# Mutations at a nanobody interface with a Macrococcus PepSY domain

A valine closes the chain of the target, a PepSY domain-containing protein from Macrococcus, and side chains from the starting nanobody's framework and loops gather around it. The rest of the site mixes glutamates and threonines with nonpolar side chains. All structures and binding effects here are model predictions, and experiments might show otherwise.

Target sequence: MKLKSIIAGTTLILIAGYFFSLRYQLKNPAKVLAEIKQQYTDVEGGYIDYTPENYKKLGLETTIYRGGVITTTSEYDFIADAYSGELIDTTEITTV

Starting nanobody: QVQLQESGGGLVQAGGSLRLSCAASGNTDSINRMGWYRQAPGKEREFVASINRGGSANYADSVKGRFTISRDNAKNTVYLQMNSLKPEDTAVYYCAVKVITFGDYPRRELYWGQGTQVTVSS

Folding the sequences together gives this model.
Amino acid sequence: MKLKSIIAGTTLILIAGYFFSLRYQLKNPAKVLAEIKQQYTDVEGGYIDYTPENYKKLGLETTIYRGGVITTTSEYDFIADAYSGELIDTTEITTV
Amino acid sequence: QVQLQESGGGLVQAGGSLRLSCAASGNTDSINRMGWYRQAPGKEREFVASINRGGSANYADSVKGRFTISRDNAKNTVYLQMNSLKPEDTAVYYCAVKVITFGDYPRRELYWGQGTQVTVSS
């Protein structure tokens, strides 16, 4: 077995593994927050927890980020899909 | 900071009405949500009503249809109109406001009034 064949096979496995890992990469939480904020009006600020969580509810099982958005009038909690960045749920905080 | 002064409590017969007021002073530009809580003897403080800066109100189920919260942003004052009062409404009523400030993370500060006694006799 030639040394060039072993090196070439190892390189191909590493390249394939790299591209495979890209398909399961979580979206950057800062980018997710920025995109979520665009779905509200008059945003004054927001935050996102960088620690992803497993989420299982109503037939949906995925990884999420939790965060919040503050507008000129209101405060909201949100849950976003960590892979797509899509808003899963949002709730206005109605207590003081 | 923010200081709160409540007024309008007192003694009233069942079926009667009272209007509570709470005036905020100090650094009031950062006030977000304002509201009322109450605490009866031997019970935990409970939510009554709140109102956001835009005037959208939320109520505890026990007071819906009888109590109305409102706010005057120019005066930094929140009101609670209490109608059809019941002996079960007897409590100390506390004004609360939430101030939100921004840095690396939003910081929330909760300010409370001193409380005003409401007593509803049967």
């Amino acid at each position: 077995m030639k040394l060039k064949s072993i090196i070439a096979g190892t390189t191909l496995i590493l390249i394939a593994g790299y591209f495979f890992s890209l398909r399961y990469q979580l979206k950057n939480p800062a980018k997710v927050l920025a995109e979520i904020k665009q779905q509200y009006t008059d945003v004054e600020g927001g935050y996102i927890d960088y620690t992803p969580e497993n989420y299982k509810k109503l037939g949906l099982e995925t990884t999420i980020y939790r965060g919040g958005v503050i507008t000129t009038t209101s405060e909201y909690d949100f849950i976003a899909d960590a892979y797509s960045g899509e808003l899963i749920d949002t709730t206005e905080i109605t207590t003081v | 900071q923010v200081q709160l002064q409540e007024s309008g409590g007192g003694l009233v017969q069942a079926g009667g009405s009272l209007r509570l007021s709470c005036a905020a002073s100090g650094n009031t530009d950062s006030i977000n949500r304002m509201g009322w809580y109450r605490q009866a003897p031997g019970k935990e403080r409970e939510f009554v009503a709140s109102i956001n800066r835009g005037g959208s109100a939320n109520y505890a189920d026990s007071v819906k249809g009888r109590f109305t919260i409102s706010r005057d942003n120019a005066k930094n004052t929140v009101y609670l109109q209490m109608n059809s009062l019941k002996p079960e409404d007897t409590a100390v009523y506390y004004c609360a406001v939430k101030v939100i400030t921004f840095g690396d993370y939003p910081r929330r500060e909760l300010y409370w009034g001193q409380g005003t006694q409401v007593t509803v006799s049967s």

Numbering runs sequentially along each chain and follows no antibody scheme. At the start, the binder's CDR1 and framework meet the target's tail, I93 to V96. CDR2 lies along target T72 to S74, while CDR3 spans target Y47, I70, E75 and V96.

## 1. L110D

Binder L110, in CDR3, rests against the target's terminal V96. Aspartate here is predicted to be strongly deleterious, and the starting design stays. No reliable binding pose emerges, possibly because a negative charge is costly to bury beside a nonpolar valine on an already acidic site.

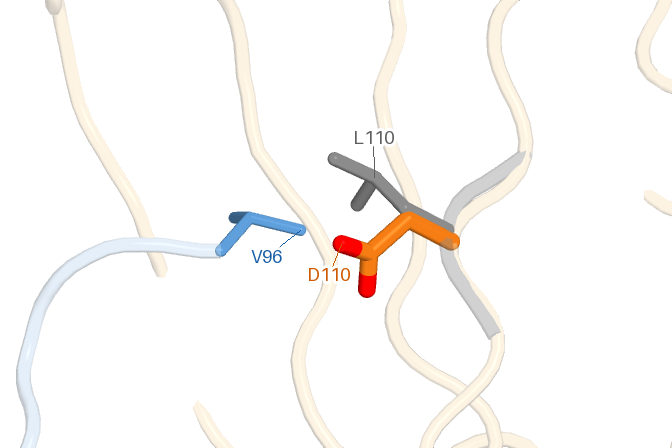
L110D laid onto the earlier design's pose near target V96, with the old side chain gray, the new one orange and the target blue. Dashes in these pictures mark polar contacts in a single prediction; the text follows the consensus of the predictions, so the two can differ.

## 2. R33L/K98R/L110N

Binder R33, in CDR1, forms a salt bridge with target E92, hydrogen-bonds to the I93 backbone and touches T94 and V96. In CDR3, K98 pairs with target E75, and both K98 and L110 contact target V96. The variant is predicted to bind more tightly and becomes the best design so far.

L33 now lies against target T94 and T95, R98 keeps the salt bridge while reaching target I93, and N110 stays on target V96, joined by binder W112. A closer fit around the tail may outweigh the lost E92 pairing, although no single mutation can take the credit.

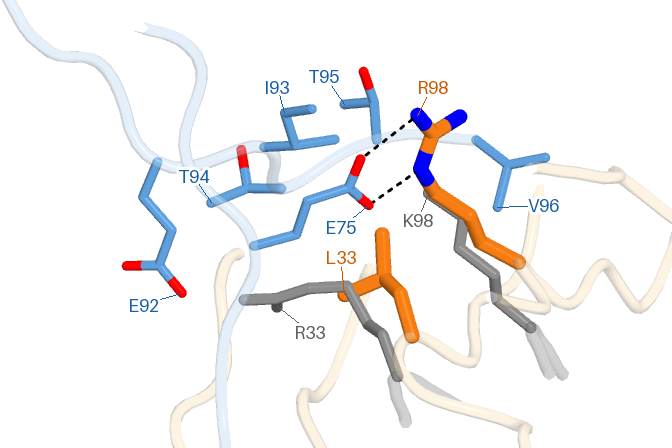
R33L and K98R with target E75 and E92 to V96.

## 3. R98H

Binder R98 pairs with target E75 and leans on I93. With histidine, predicted binding is weaker, so arginine stays. H98 offers E75 only a hydrogen bond. Being shorter and mostly uncharged, it is probably a poorer partner for the carboxylate, and new packing by neighbouring residues does not appear to compensate.

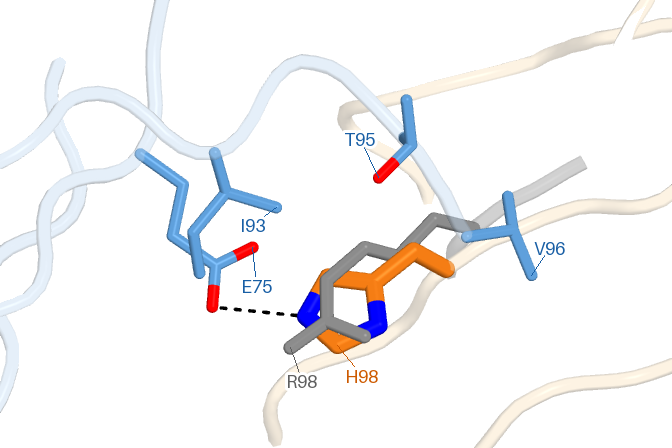
R98H with target E75, I93, T95 and V96.

## 4. P106F

P106, in the binder's CDR3, touches target Y47. Phenylalanine is predicted to be beneficial and is carried forward. F106 contacts both Y47 and I70 of the target, although binder I100 loses touch with target E75. The aromatic ring likely covers this hydrophobic patch more fully than proline can.

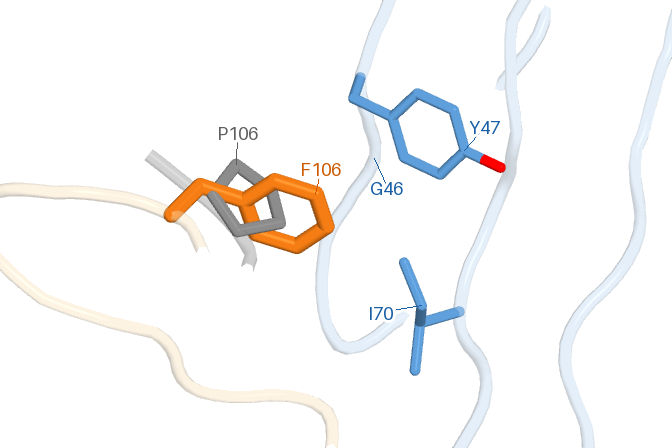
P106F with target G46, Y47 and I70.

## 5. R53K

Binder R53, in CDR2, forms a salt bridge with target E44, hydrogen-bonds to the backbone of T71 to T73 and lies against T72 and T73. The mutation is predicted to be neutral and is not adopted. K53 retains only the packing and the backbone-to-backbone hydrogen bond with T73, which suggests that the bonds made by arginine's tip add little.

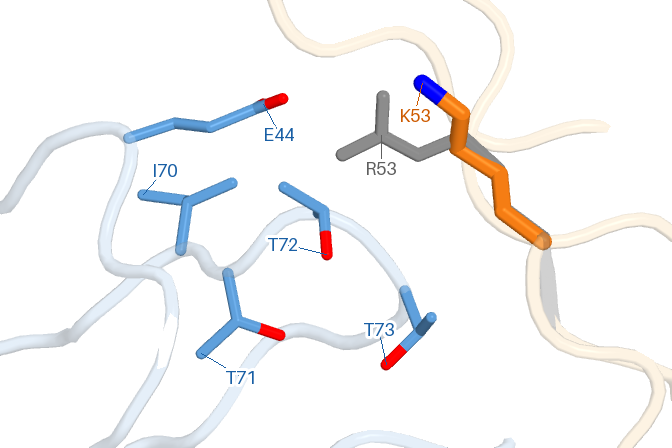
R53K with target E44 and I70 to T73.

## 6. R98H

In the design that now carries F106, binder R98 still pairs with target E75 and touches I93. Here histidine is predicted to weaken binding greatly, and it is discarded. The salt bridge again gives way to a hydrogen bond. Binder F102 also loses target E44 and binder F106 loses target I70, so arginine may help position the rest of CDR3.

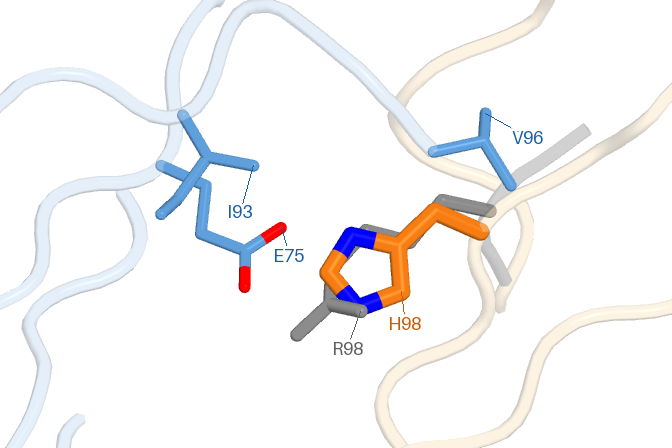
R98H with target E75, I93 and V96.

## 7. L33S/R53N/V97L

Binder L33 sits on target T94 and T95, R53 engages target E44 and T71 to T73, and V97 in CDR3 only grazes target V96. Together the mutations are predicted to be highly deleterious, and none is kept. The variant cannot be placed on the target with confidence. Lost packing at position 33 is a plausible cause, but the three effects cannot be separated.

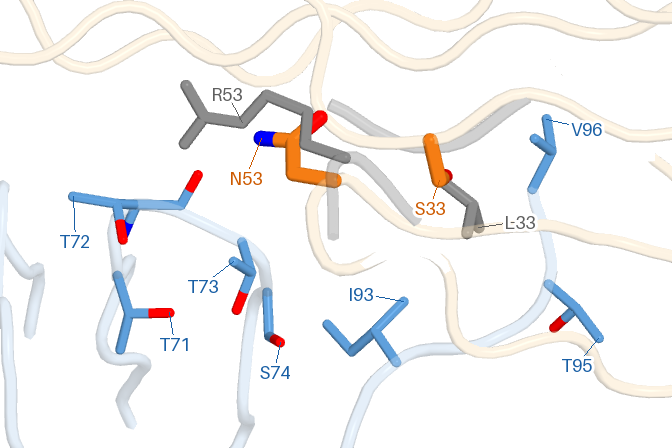
L33S and R53N laid onto the earlier design's pose, with target T71 to S74, I93, T95 and V96.

## 8. R98G

This mutation removes the binder side chain that meets target E75 and I93. The variant is predicted to bind far more weakly than the best design so far. G98 merely brushes target V96, and binder F102, F106 and R108 each lose a contact. Both the missing charge and a more flexible CDR3 could contribute.

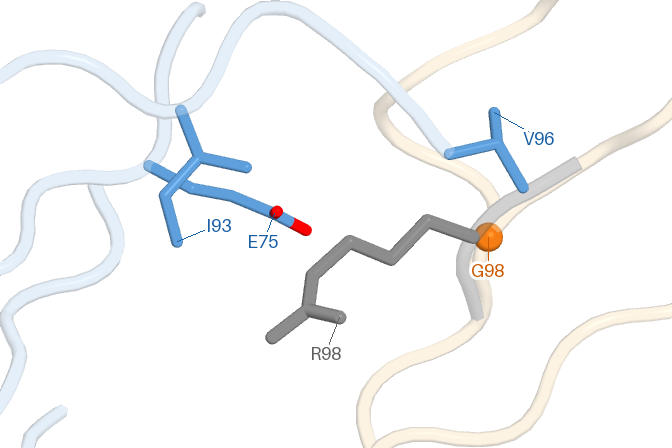
R98G with target E75, I93 and V96.

## 9. N58T

N58, in the binder's CDR2, lies against target T94. Threonine leaves predicted binding essentially unchanged, and asparagine is retained. T58 makes the same contact, which apparently does not depend on an amide group.

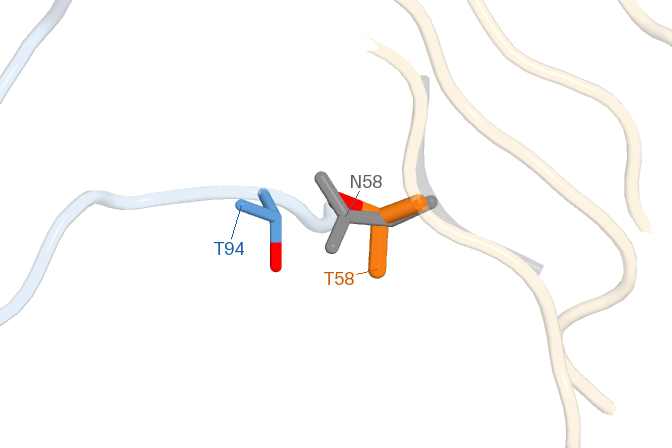
N58T with target T94.

## 10. N52K

Binder N52, also in CDR2, touches target T73 and hydrogen-bonds to S74 and E92. Lysine is predicted to be deleterious and is set aside. K52 keeps the bond to S74 and forms a salt bridge with E92, while binder R108 gains salt bridges with target E75 and D77. However, binder R53 loses its backbone hydrogen bond and packing with target T73. The longer side chain may push CDR2 off that loop, at a cost the new charge pairs do not repay.

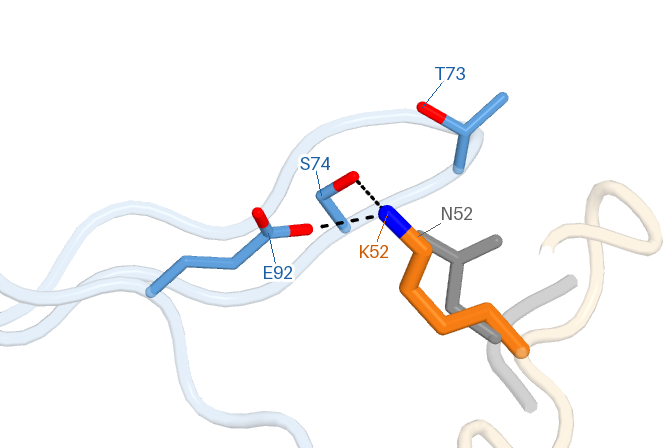
N52K with target T73, S74 and E92.

## 11. A96R

The binder's A96, at the base of CDR3, contacts the target's V96. A large loss of binding is predicted for arginine, so alanine remains. No dependable complex is obtained, most likely because a long, charged side chain crowds the space that the terminal valine occupies.

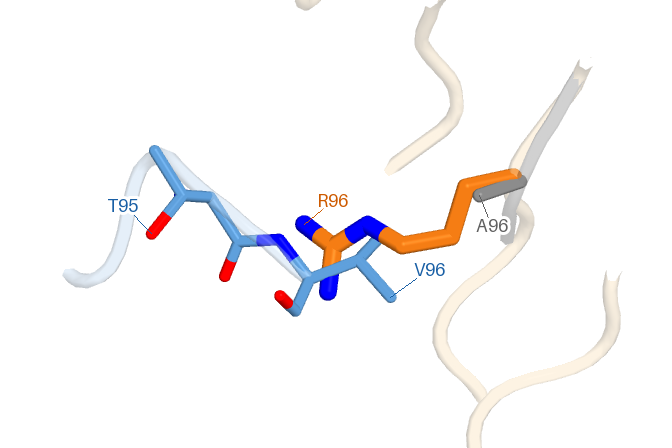
Binder A96R laid onto the earlier design's pose, with target T95 and V96.

## 12. R98Y

Tyrosine replaces the binder arginine that pairs with target E75 and rests on I93. The mutation is predicted to be strongly deleterious, and R98 is kept. The binding pose becomes uncertain. A rigid, neutral ring cannot form the salt bridge and may also fit poorly where a flexible chain lay.

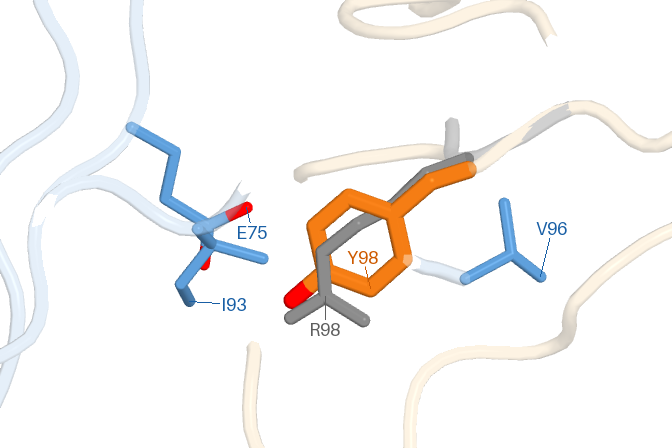
R98Y laid onto the earlier design's pose, with target E75, I93 and V96.

## 13. N32W

Binder N32, in CDR1, makes only glancing contact with target I70, T71 and T73 to E75. With tryptophan the nanobody is predicted to bind more tightly, making this the best design so far. W32 packs against target I70 and S74 and hydrogen-bonds to the T71 backbone, while binder R53 gives up its own bond to T71 and its packing on T72. The indole seems to fill space that asparagine left open, providing both nonpolar surface and a hydrogen-bond donor.

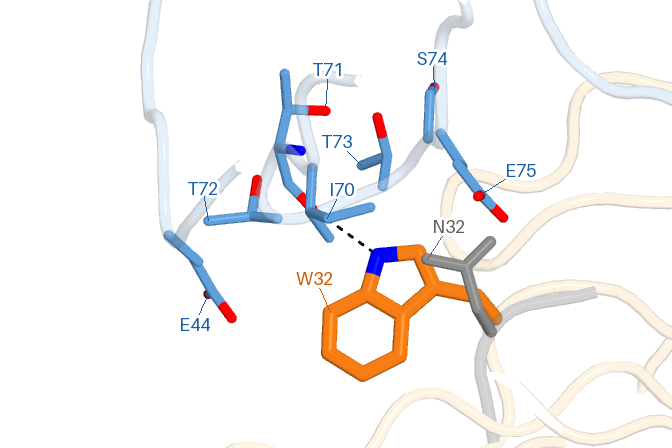
N32W with target E44 and I70 to E75.

## 14. N110T

Binder N110 sits against target V96. Weaker binding is predicted for threonine, which is not carried forward. T110 still touches V96, and binder L33 and R98 now reach it too, so the contacts do not explain the loss.

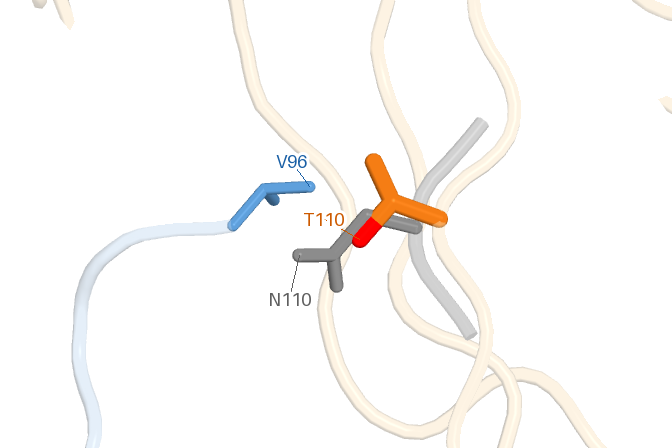
N110T with target V96.

## 15. W32N/L33R/F106P

These mutations restore three starting residues. Binder W32 contacts target I70, T71 and S74, L33 lies on target T94 and T95, and F106 covers target Y47 and I70. The combination is predicted to be deleterious, and the best design so far stands.

N32 touches only target S74, and P106 meets target G46 and I70 but not Y47. R33 regains its salt bridge with target E92 and its bond to the I93 backbone, yet binder Y37 and W112 stop packing against target V96. The lost aromatic packing probably outweighs the recovered polar bonds, though each mutation's share is unknown.

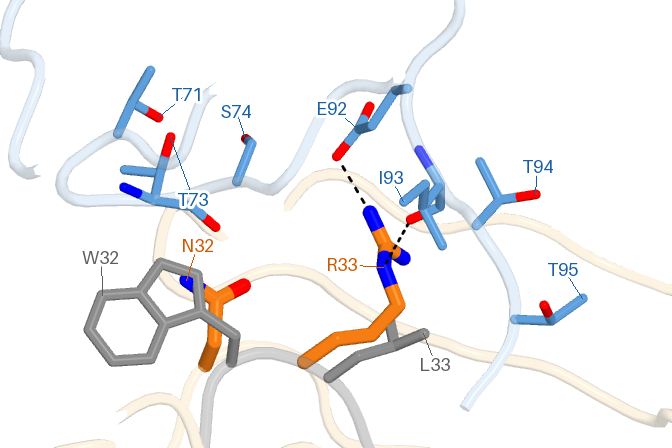
W32N and L33R with target T71, T73, S74 and E92 to T95.

## 16. R53K

With W32 in place, binder R53 hydrogen-bonds to the backbone of target T72 and T73 and rests on T73. Lysine is again predicted to be neutral, and arginine stays. K53 drops the T72 bond but preserves the T73 contacts, consistent with the main chain mattering more than the tip of the side chain.

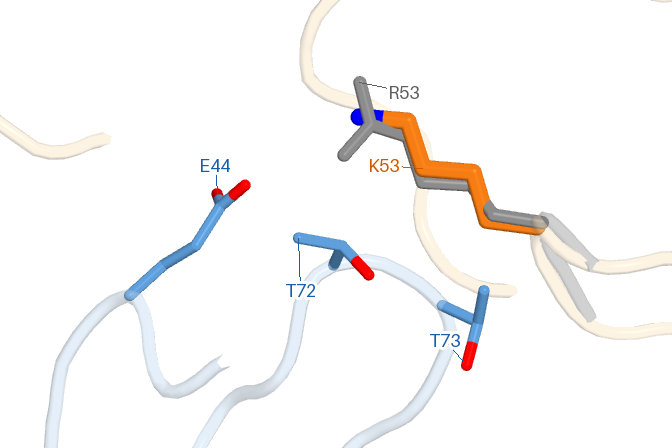
R53K with target E44, T72 and T73.

## 17. L33Q/R53H/V97S

Binder L33 contacts target T94 and T95, R53 holds target T72 and T73, and V97 lies just within reach of target V96. This variant is predicted to bind much more weakly and is dropped. It yields no trustworthy pose. Polar residues at 33 and 97 might loosen packing against the tail or within the nanobody, but H53 could also be responsible.

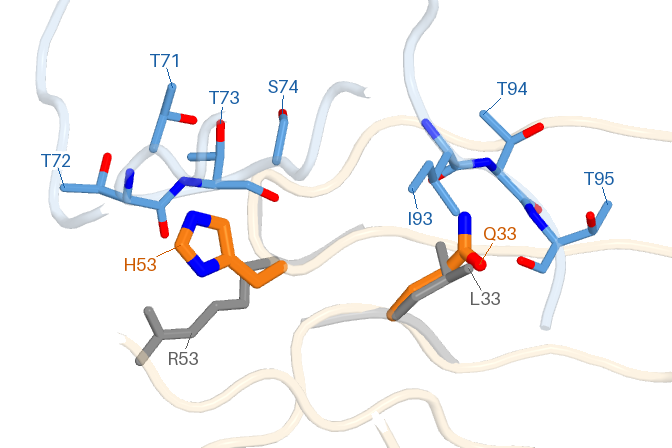
L33Q and R53H laid onto the earlier design's pose, with target T71 to S74 and I93 to T95.

## 18. N58H/I100L/R108S

Binder N58 touches target T94. In CDR3, I100 lies on target I70 and E75, and R108 both packs against and hydrogen-bonds to target Y47. The predicted net effect is neutral, and the mutations are not adopted. H58 and L100 preserve the earlier contacts, whereas S108 has no lasting contact with the target. R108 therefore looks dispensable, unless the other mutations offset its loss.

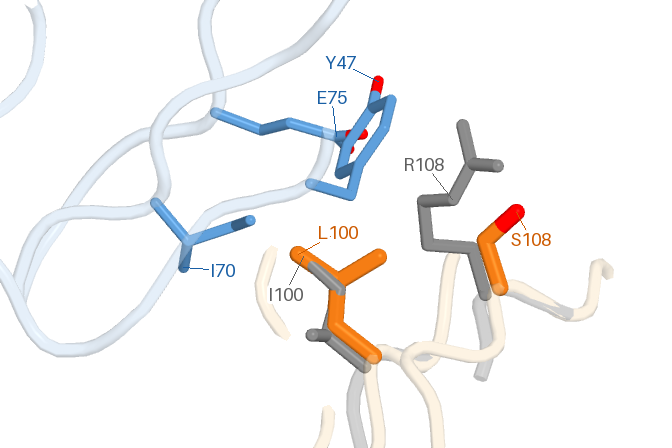
I100L and R108S with target Y47, I70 and E75.

## 19. R107K

R107, in the binder's CDR3, makes no sustained contact with the target. Predicted binding is about the same with lysine, so the design is left as it is. K107 also stays clear of the target, and a swap that preserves charge away from the interface would be expected to matter little.

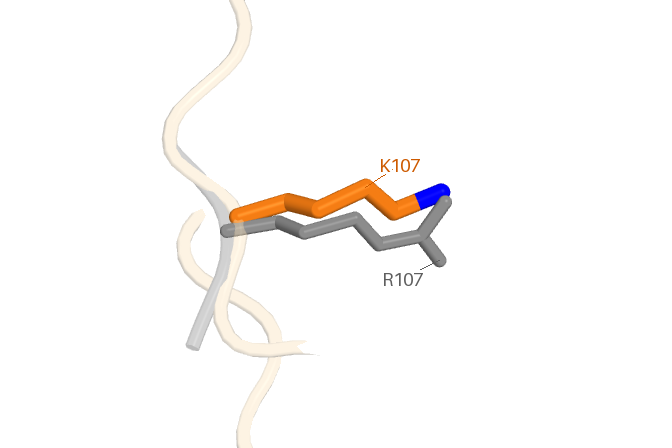
R107K, with no target residue near enough to be drawn.

## The final design

The best design overall is variant 13, which carries N32W/R33L/K98R/P106F/L110N. It is predicted to bind far more tightly than the starting nanobody, and its interface is modelled with confidence.

Final sequence: QVQLQESGGGLVQAGGSLRLSCAASGNTDSIWLMGWYRQAPGKEREFVASINRGGSANYADSVKGRFTISRDNAKNTVYLQMNSLKPEDTAVYYCAVRVITFGDYFRRENYWGQGTQVTVSS

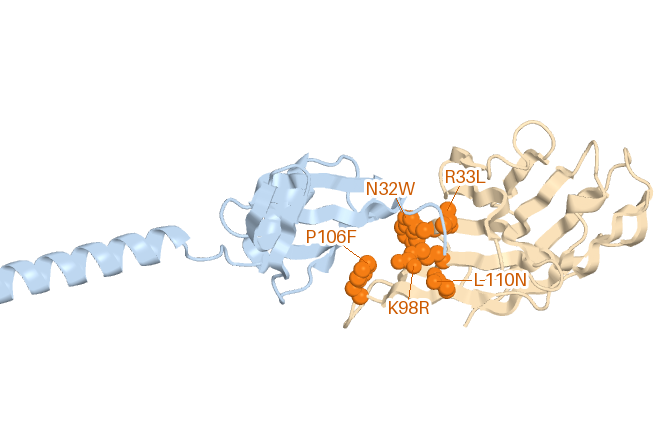
The final complex, with the target pale blue, the binder pale orange and side chains that differ from the start as orange spheres.

## What the target wants from a binder

The predictions favor a long, positively charged side chain at binder position 98, paired with target E75. Arginine outperforms histidine, glycine and tyrosine there, although it is never compared with lysine in isolation. They also favor large aromatic residues around target I70: W32 and F106 each improve predicted binding as single mutations, flanking a patch that binder I100 and F102 already touch.

Around the target's tail, the favored arrangement has binder L33 on target T94 and T95, with binder Y37, A96, N110 and W112 surrounding the terminal valine. L33 and N110 enter as part of a combination, so their individual gains are uncertain. In CDR2, the predictions favor a compact N52 and an intact backbone hydrogen bond from position 53 to target T73. Lysine is tolerated at binder positions 53 and 107, and threonine at 58.

The changes to avoid are removal of the charge at binder position 98, arginine in place of the small A96, aspartate or threonine at 110, and lysine at 52. Extra salt bridges do not by themselves improve predicted binding to this acidic site when packing or backbone contacts are lost along the way.